Binding a DUF4440 domain with a nanobody

The site on this DUF4440 domain-containing protein from a Deltaproteobacteria bacterium mixes nonpolar, polar and charged side chains across helices and strands. A binder must cover the greasy surfaces without stranding polar groups away from water. All structures and binding changes here were computed, and none was observed experimentally.

Target: MHFRDKNLFVCVSAFAIIFSGCASNEPPDQQSELKTIIAKYNNAIVEAYKNQNFEYLTQVATEEELNKIGIIINSYRQSDQIMEAEIRKIDFREVKIDGDKAVVKTSEDWSYRWLNYKTGQEVEPPQDIHYELLYQVIKKDGKWLVDAVEEIKEGNKS

Starting nanobody: QVQLQESGGGLVQPGGSLRLSCAASGRTSNDNYMSWFRQAPGKEREFVAVALSPDGGTFYADSVQGRFTVSRDDAKNTVYLQMNSLKPEDTAVYYCAIIIVPEPPVSRLYWGQGTQVTVSA

Predicted structure:
Amino acid sequence: MHFRDKNLFVCVSAFAIIFSGCASNEPPDQQSELKTIIAKYNNAIVEAYKNQNFEYLTQVATEEELNKIGIIINSYRQSDQIMEAEIRKIDFREVKIDGDKAVVKTSEDWSYRWLNYKTGQEVEPPQDIHYELLYQVIKKDGKWLVDAVEEIKEGNKS
Amino acid sequence: QVQLQESGGGLVQPGGSLRLSCAASGRTSNDNYMSWFRQAPGKEREFVAVALSPDGGTFYADSVQGRFTVSRDDAKNTVYLQMNSLKPEDTAVYYCAIIIVPEPPVSRLYWGQGTQVTVSA
């Protein structure tokens, strides 16, 4: 077993106290705040589709994202379909913050099925799917809101 | 990539009518929703109307219900907005938008450049 005494001290960590002039004030952890908003958005979107009500998203998404989801939900309602989803796993890959904008990349495992609204019966069996996603997040009135969610395609890195 | 081109905007008197068109090119025709939004000066962009595909259903913002009619011609990949009984508060830049849902919960929204509608005496 390799030794735990390899904290090579580059220890710099200790040293970092001095250098972390900018970090020594213990600034808010914006990465943690962004991960929290994305988790809340994902719970809200699952509830919005299940209950066919975009208002679940009002505290976590911009008006443009709300309008898009509302149109999609209305389409499902007119087709007598409900999407029921479960998020099995979310891994945060990258968080980039630039002022009041942020980009968060994730790797997510989902399961979803379609139910008939009128009968409550399963129309299509559960499907497992993996996503590589990019969240565009903006700060408005002191709150981070999800503005867009896009699929990352291989070879299409920003 | 989807490209959208609006036409039909202009100046009209209160009570008048206009018909907007928006042609889509690129990858279209799967599950998509062709829609209209508008933005008045100093306000956020707001939903106006959508035409659903493939079932052809429609729905409208409350402020335009009964006055505006959205329709689409899928052979031409074109959405229309017939605007009747126009009021000064309908003055805005009108944007065509298409929503493409390749796989829930993923969706994409594409915008046109906008066309000005001015309702004034």

Numbering runs sequentially along each chain, without an antibody scheme. Every change was made in the nanobody, on the best design so far, called the parent.

1. The variant with threonine 58 to lysine and leucine 109 to phenylalanine was predicted to bind far less tightly than the parent. Thr58 in CDR2 had grazed target Gln78, and Leu109 in CDR3 had rested against target Glu64. No reliable complex emerged, so neither change could be singled out.

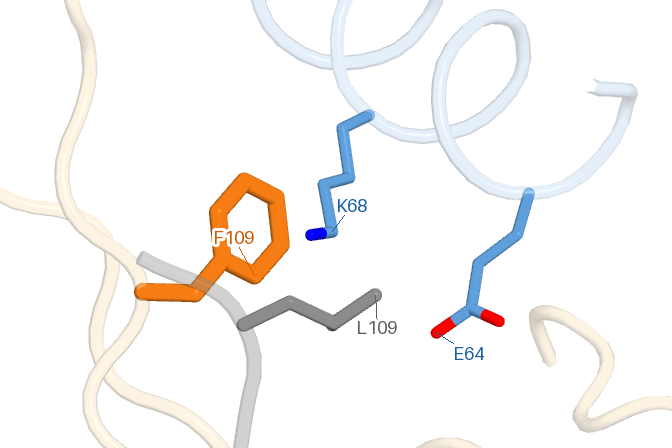
Leucine 109 to phenylalanine near target Glu64 and Lys68, with the old side chain gray, the new one orange and target residues blue. Only one of the repeated predictions is pictured each time, with dashes for its possible hydrogen bonds; the text counts only contacts that most of the models share.

2. Leucine 52 to tyrosine with proline 105 to phenylalanine was expected to improve binding greatly. Leu52 in CDR2 had touched only target Ser75; tyrosine also reached Ile71 and Asn74, hydrogen-bonding to the Ile71 backbone and to Asn74. In CDR3, Phe105 kept proline's contacts with target Trp110 and Tyr131 and added Tyr49, Met83, Ala85 and Tyr112, apparently filling a hydrophobic pocket. Either change could have driven the gain, and both passed into the new parent.

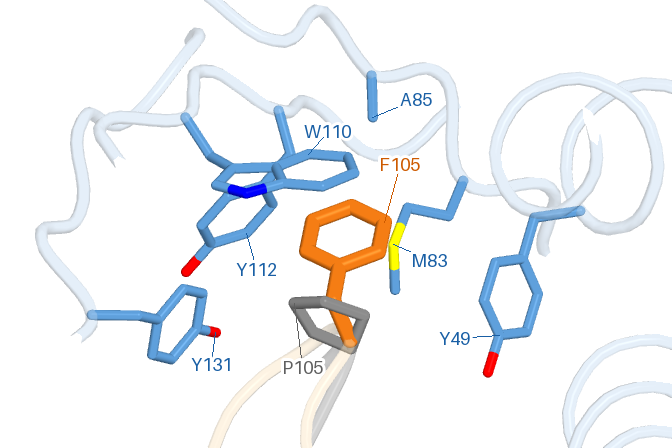
Proline 105 to phenylalanine among target Tyr49, Met83, Ala85, Trp110, Tyr112 and Tyr131.

3. For proline 104 to valine, the prediction was that binding went sharply down. Valine still touched target Met83 and Tyr112, but the backbone hydrogen bond to Tyr131 vanished, as did other CDR3 contacts with target Lys68 and Ile72. Proline's rigidity probably held the loop in shape.

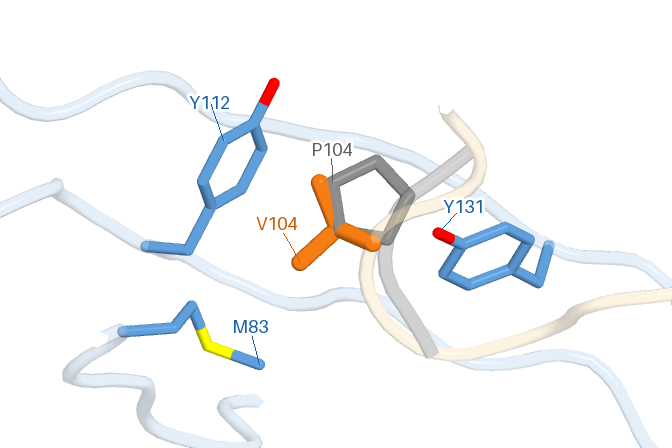
Proline 104 to valine beside target Met83, Tyr112 and Tyr131.

4. For threonine 58 to asparagine with isoleucine 99 to leucine, the model expected binding to fall. Position 58 lost the parent's backbone hydrogen bond to target Gln78, and binder Leu109 left target Glu64. Leu99 in CDR3 kept isoleucine's contacts with target Lys68, Ile71 and Ile72, though its fit could have differed.

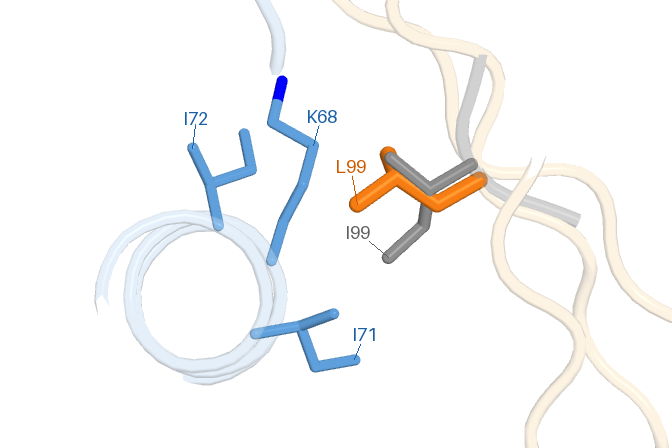
Isoleucine 99 to leucine against target Lys68, Ile71 and Ile72.

5. The leucine 109 to isoleucine variant showed predicted binding on par with the parent. Isoleucine only brushed target Glu64 and Lys68, where leucine had sat snugly, while binder Arg108 gained a hydrogen bond to the target's Glu151 backbone. These differences may have cancelled, and the parent was retained.

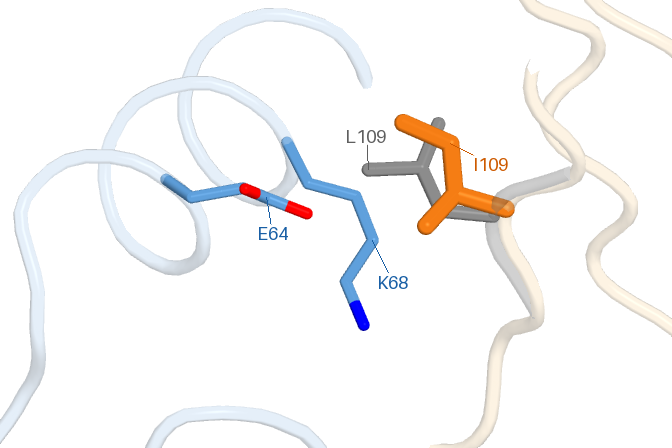
Leucine 109 to isoleucine near target Glu64 and Lys68.

6. The phenylalanine 105 to tryptophan variant was predicted to bind less tightly than the parent. The larger ring kept target Met83, Ala85, Trp110 and Tyr131 but lost Tyr49 and Tyr112, suggesting that it seated less well in the pocket.

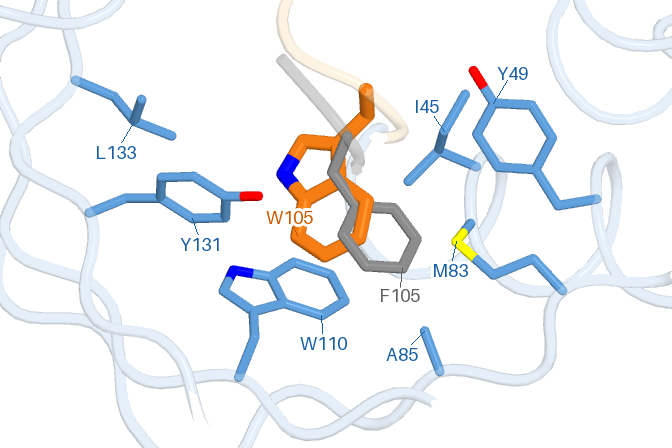
Phenylalanine 105 to tryptophan among target Tyr49, Met83, Ala85, Trp110 and Tyr131.

7. Phenylalanine 105 to leucine was expected to weaken binding severely. Leucine kept target Trp110 and Tyr131 but traded the other pocket residues for Asn42, Ile45 and Leu133. The nanobody shifted, losing helix contacts made by its Tyr33, Phe37 and Phe47. Hydrophobicity alone seemed insufficient to hold the original position.

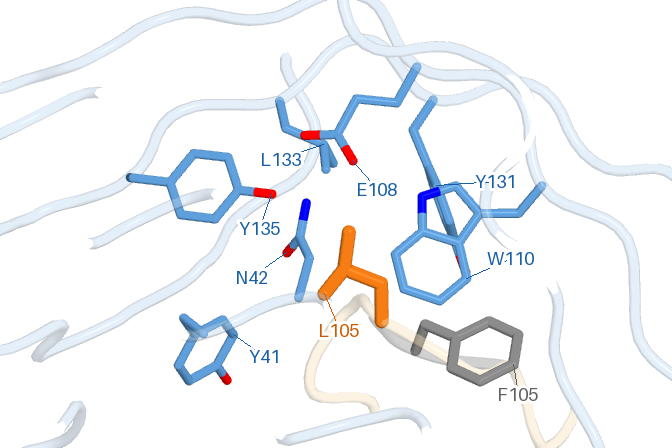
Phenylalanine 105 to leucine near target Asn42, Trp110, Tyr131 and Leu133.

8. The call for tyrosine 52 to isoleucine was a steep drop in predicted binding. Isoleucine touched only target Ser75, giving up the contacts and hydrogen bonds with Ile71 and Asn74. It likely lacked both the reach and the hydroxyl that suited this helix.

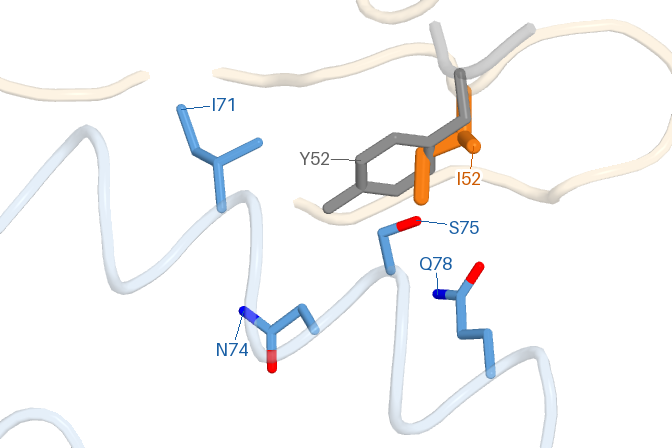
Tyrosine 52 to isoleucine beside target Ile71, Asn74, Ser75 and Gln78.

9. For tyrosine 52 to phenylalanine with arginine 108 to proline, the model expected binding to fall a long way. Phe52 still lay against target Ile71, Asn74 and Ser75 and reached Gln78, but made neither hydrogen bond. Position 108 had no lasting target contact before or after, yet CDR3 lost contacts with target Lys68 and Ile72. The missing hydroxyl, a loop distorted by proline, or both could have been responsible.

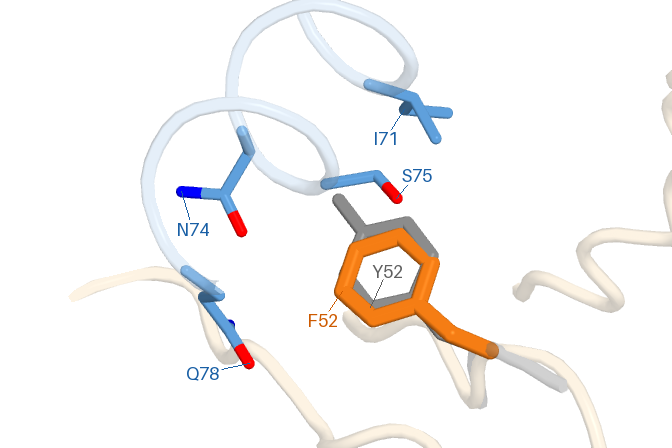
Tyrosine 52 to phenylalanine beside target Ile71, Asn74, Ser75 and Gln78.

10. The variant with threonine 58 to alanine and leucine 109 to tyrosine showed much weaker predicted binding than the parent. It could not be placed with confidence, leaving the fate of the old contacts with target Gln78, Glu64 and Lys68 unknown. A ring at 109 may have been too bulky, but again position 58 had changed too.

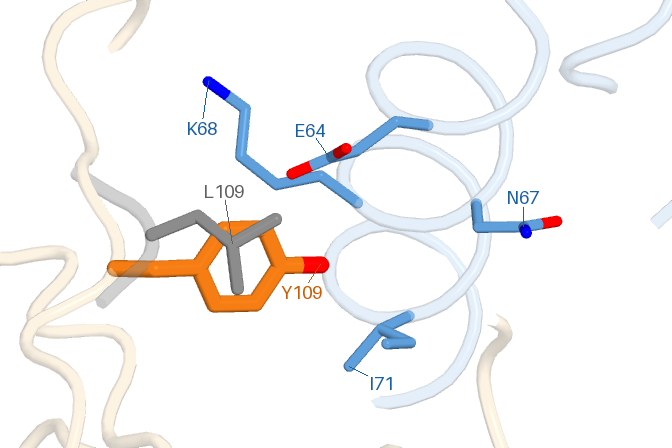
Leucine 109 to tyrosine near target Glu64, Asn67, Lys68 and Ile71.

11. The variant with tyrosine 33 to phenylalanine and serine 107 to phenylalanine was predicted to bind far less tightly than the parent. Position 33 in CDR1 lost its hydrogen bond to target Ser75. Phe107 in CDR3 reached target Ile69 and Ile72 but lost serine's hydrogen bond to Lys68, and binder Tyr52 lost both of its own. Added nonpolar contact apparently could not replace this polar network.

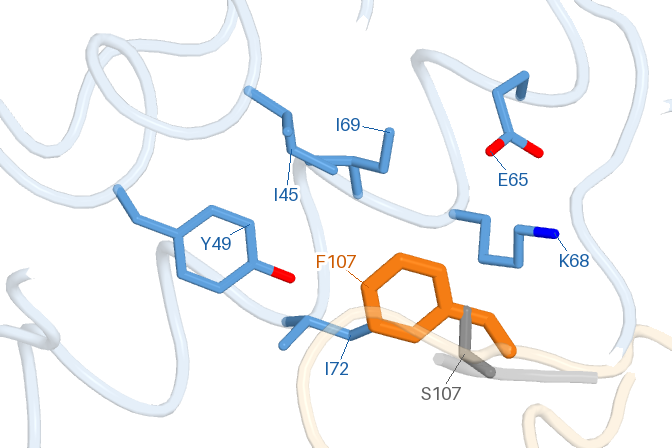
Serine 107 to phenylalanine near target Lys68, Ile69 and Ile72.

12. Valine 50 to serine with valine 106 to methionine was expected to weaken binding greatly. Position 50 in CDR2 went from grazing target Ile71 to grazing Gln78, and Met106 in CDR3 kept target Tyr131 but lost Glu151. The nanobody moved, pulling its Phe47 off target Ile71. Either valine may have helped set the orientation.

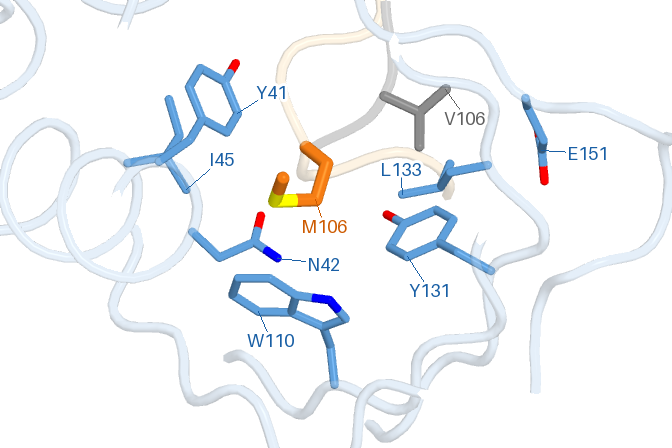
Valine 106 to methionine near target Trp110, Tyr131, Leu133 and Glu151.

13. For tyrosine 33 to tryptophan with valine 50 to arginine, predicted binding was far down. The old residues had bordered target Ile71, Ile72 and Ser75, and the variant found no convincing placement. Crowding or a buried charge was plausible, but no contacts were available to tell.

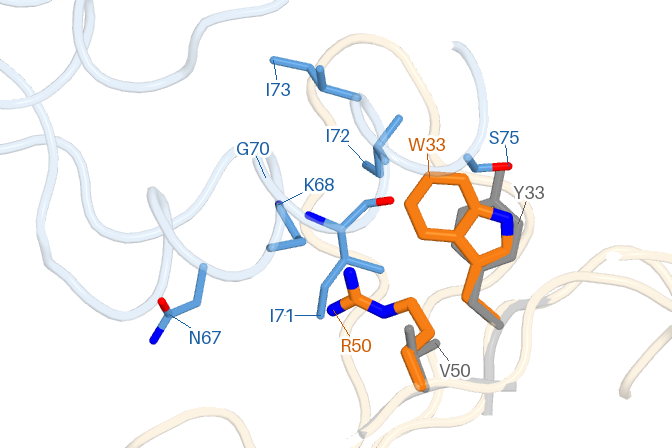
Tyrosine 33 to tryptophan and valine 50 to arginine, overlaid on the parent's pose near target Asn67, Ile71, Ile72 and Ser75.

14. For phenylalanine 105 to methionine, the model expected binding to fall sharply. Like leucine, methionine kept target Trp110 and Tyr131 but moved elsewhere, here toward Tyr41, Leu133 and Tyr135. The nanobody shifted and its Phe37 left the helix. The pocket seemed to prefer a flat ring of phenylalanine's size.

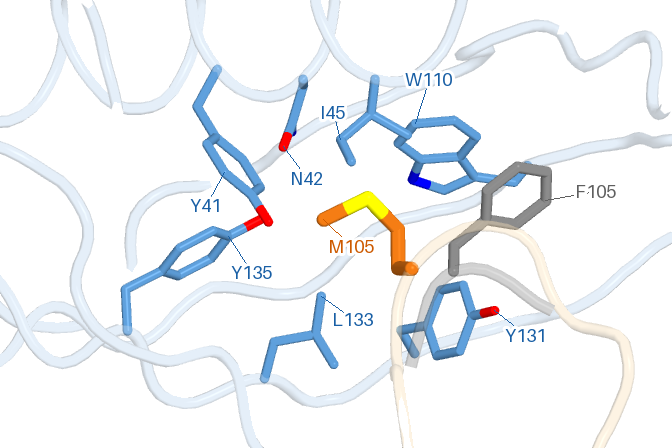
Phenylalanine 105 to methionine near target Tyr41, Trp110, Tyr131, Leu133 and Tyr135.

15. The glutamate 103 to arginine variant was predicted to bind more strongly than the parent. This CDR3 position kept its contacts with target Ile129 and Tyr131 and gained a salt bridge to Glu151 and a hydrogen bond to the His130 backbone. A long, positive side chain likely suited this acidic stretch of the strands. The variant became the parent.

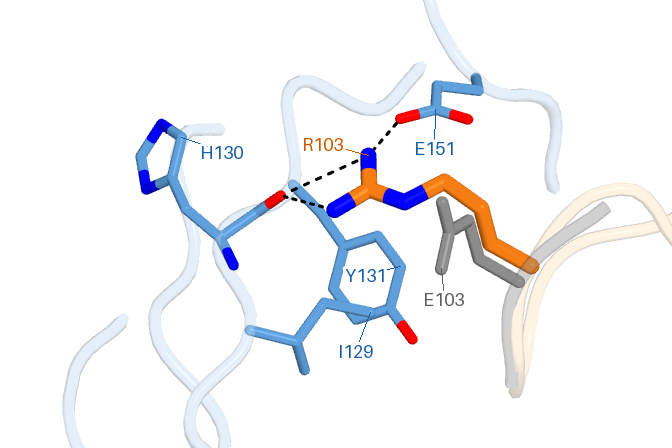
Glutamate 103 to arginine beside target Ile129, His130, Tyr131 and Glu151.

16. The variant with tyrosine 33 to valine and phenylalanine 59 to threonine was computed to bind much less tightly than the parent. Val33 kept target Ile71 but lost Ile72 and Ser75, including the hydrogen bond. Thr59 in CDR2 only skimmed target Asn74, which phenylalanine had covered, and binder Thr58 lost its bond to target Gln78. Shrinking both residues probably left the helix poorly covered.

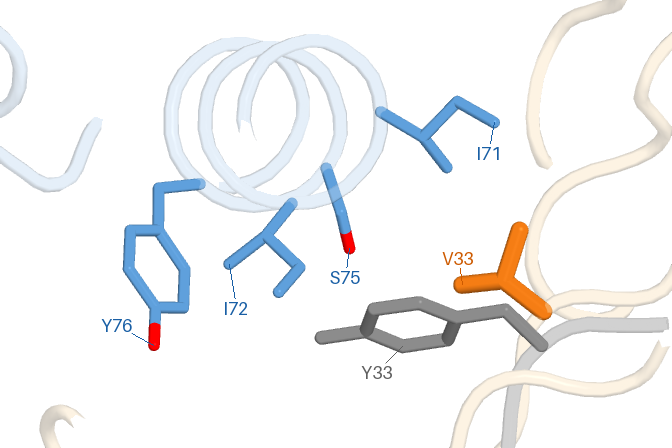
Tyrosine 33 to valine near target Ile71, Ile72, Ser75 and Tyr76.

17. Isoleucine 99 to glutamine was expected to weaken binding substantially. Glutamine hydrogen-bonded to the target's Lys68 backbone but abandoned Ile71 and Ile72, while binder Ser107 lost its hold on Lys68. A polar amide was probably a poor partner for two isoleucines.

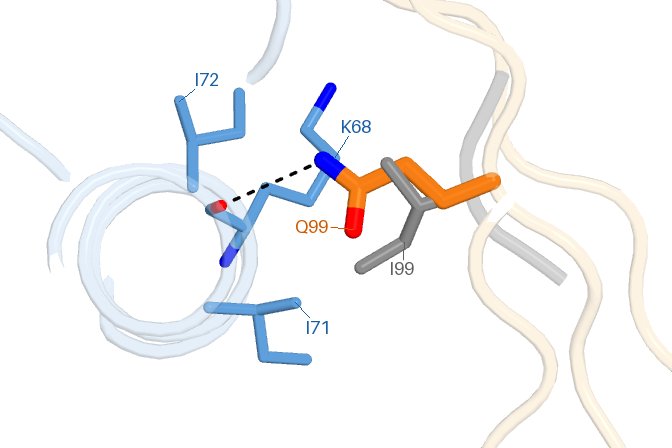
Isoleucine 99 to glutamine against target Lys68, Ile71 and Ile72.

The best design was variant 15, carrying leucine 52 to tyrosine, glutamate 103 to arginine and proline 105 to phenylalanine. Its interface was modelled with confidence, and its predicted binding far exceeded that of the starting nanobody.

Final nanobody: QVQLQESGGGLVQPGGSLRLSCAASGRTSNDNYMSWFRQAPGKEREFVAVAYSPDGGTFYADSVQGRFTVSRDDAKNTVYLQMNSLKPEDTAVYYCAIIIVPRPFVSRLYWGQGTQVTVSA

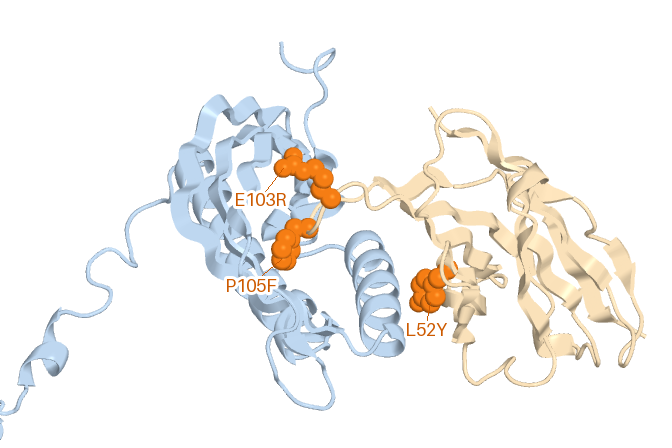
The final complex, with the target pale blue, the nanobody pale orange and side chains differing from the start as orange spheres.

Against the target's strands, the predictions favored phenylalanine at binder position 105 in the pocket around target Trp110 and Tyr131, proline at 104 to shape the loop, and arginine at 103 facing target Glu151. Against the helix, they favored tyrosine at 52, hydrogen-bonding to target Ile71 and Asn74, and a nonpolar isoleucine at 99. Leucine and isoleucine served about equally at 109. Paired changes gave less direct support for keeping binder Tyr33, Val50, Thr58, Phe59, Val106 and Ser107. The predictions argued against tryptophan, leucine or methionine at 105, valine at 104, a polar amide at 99, and losing the hydroxyl groups that bonded to the helix.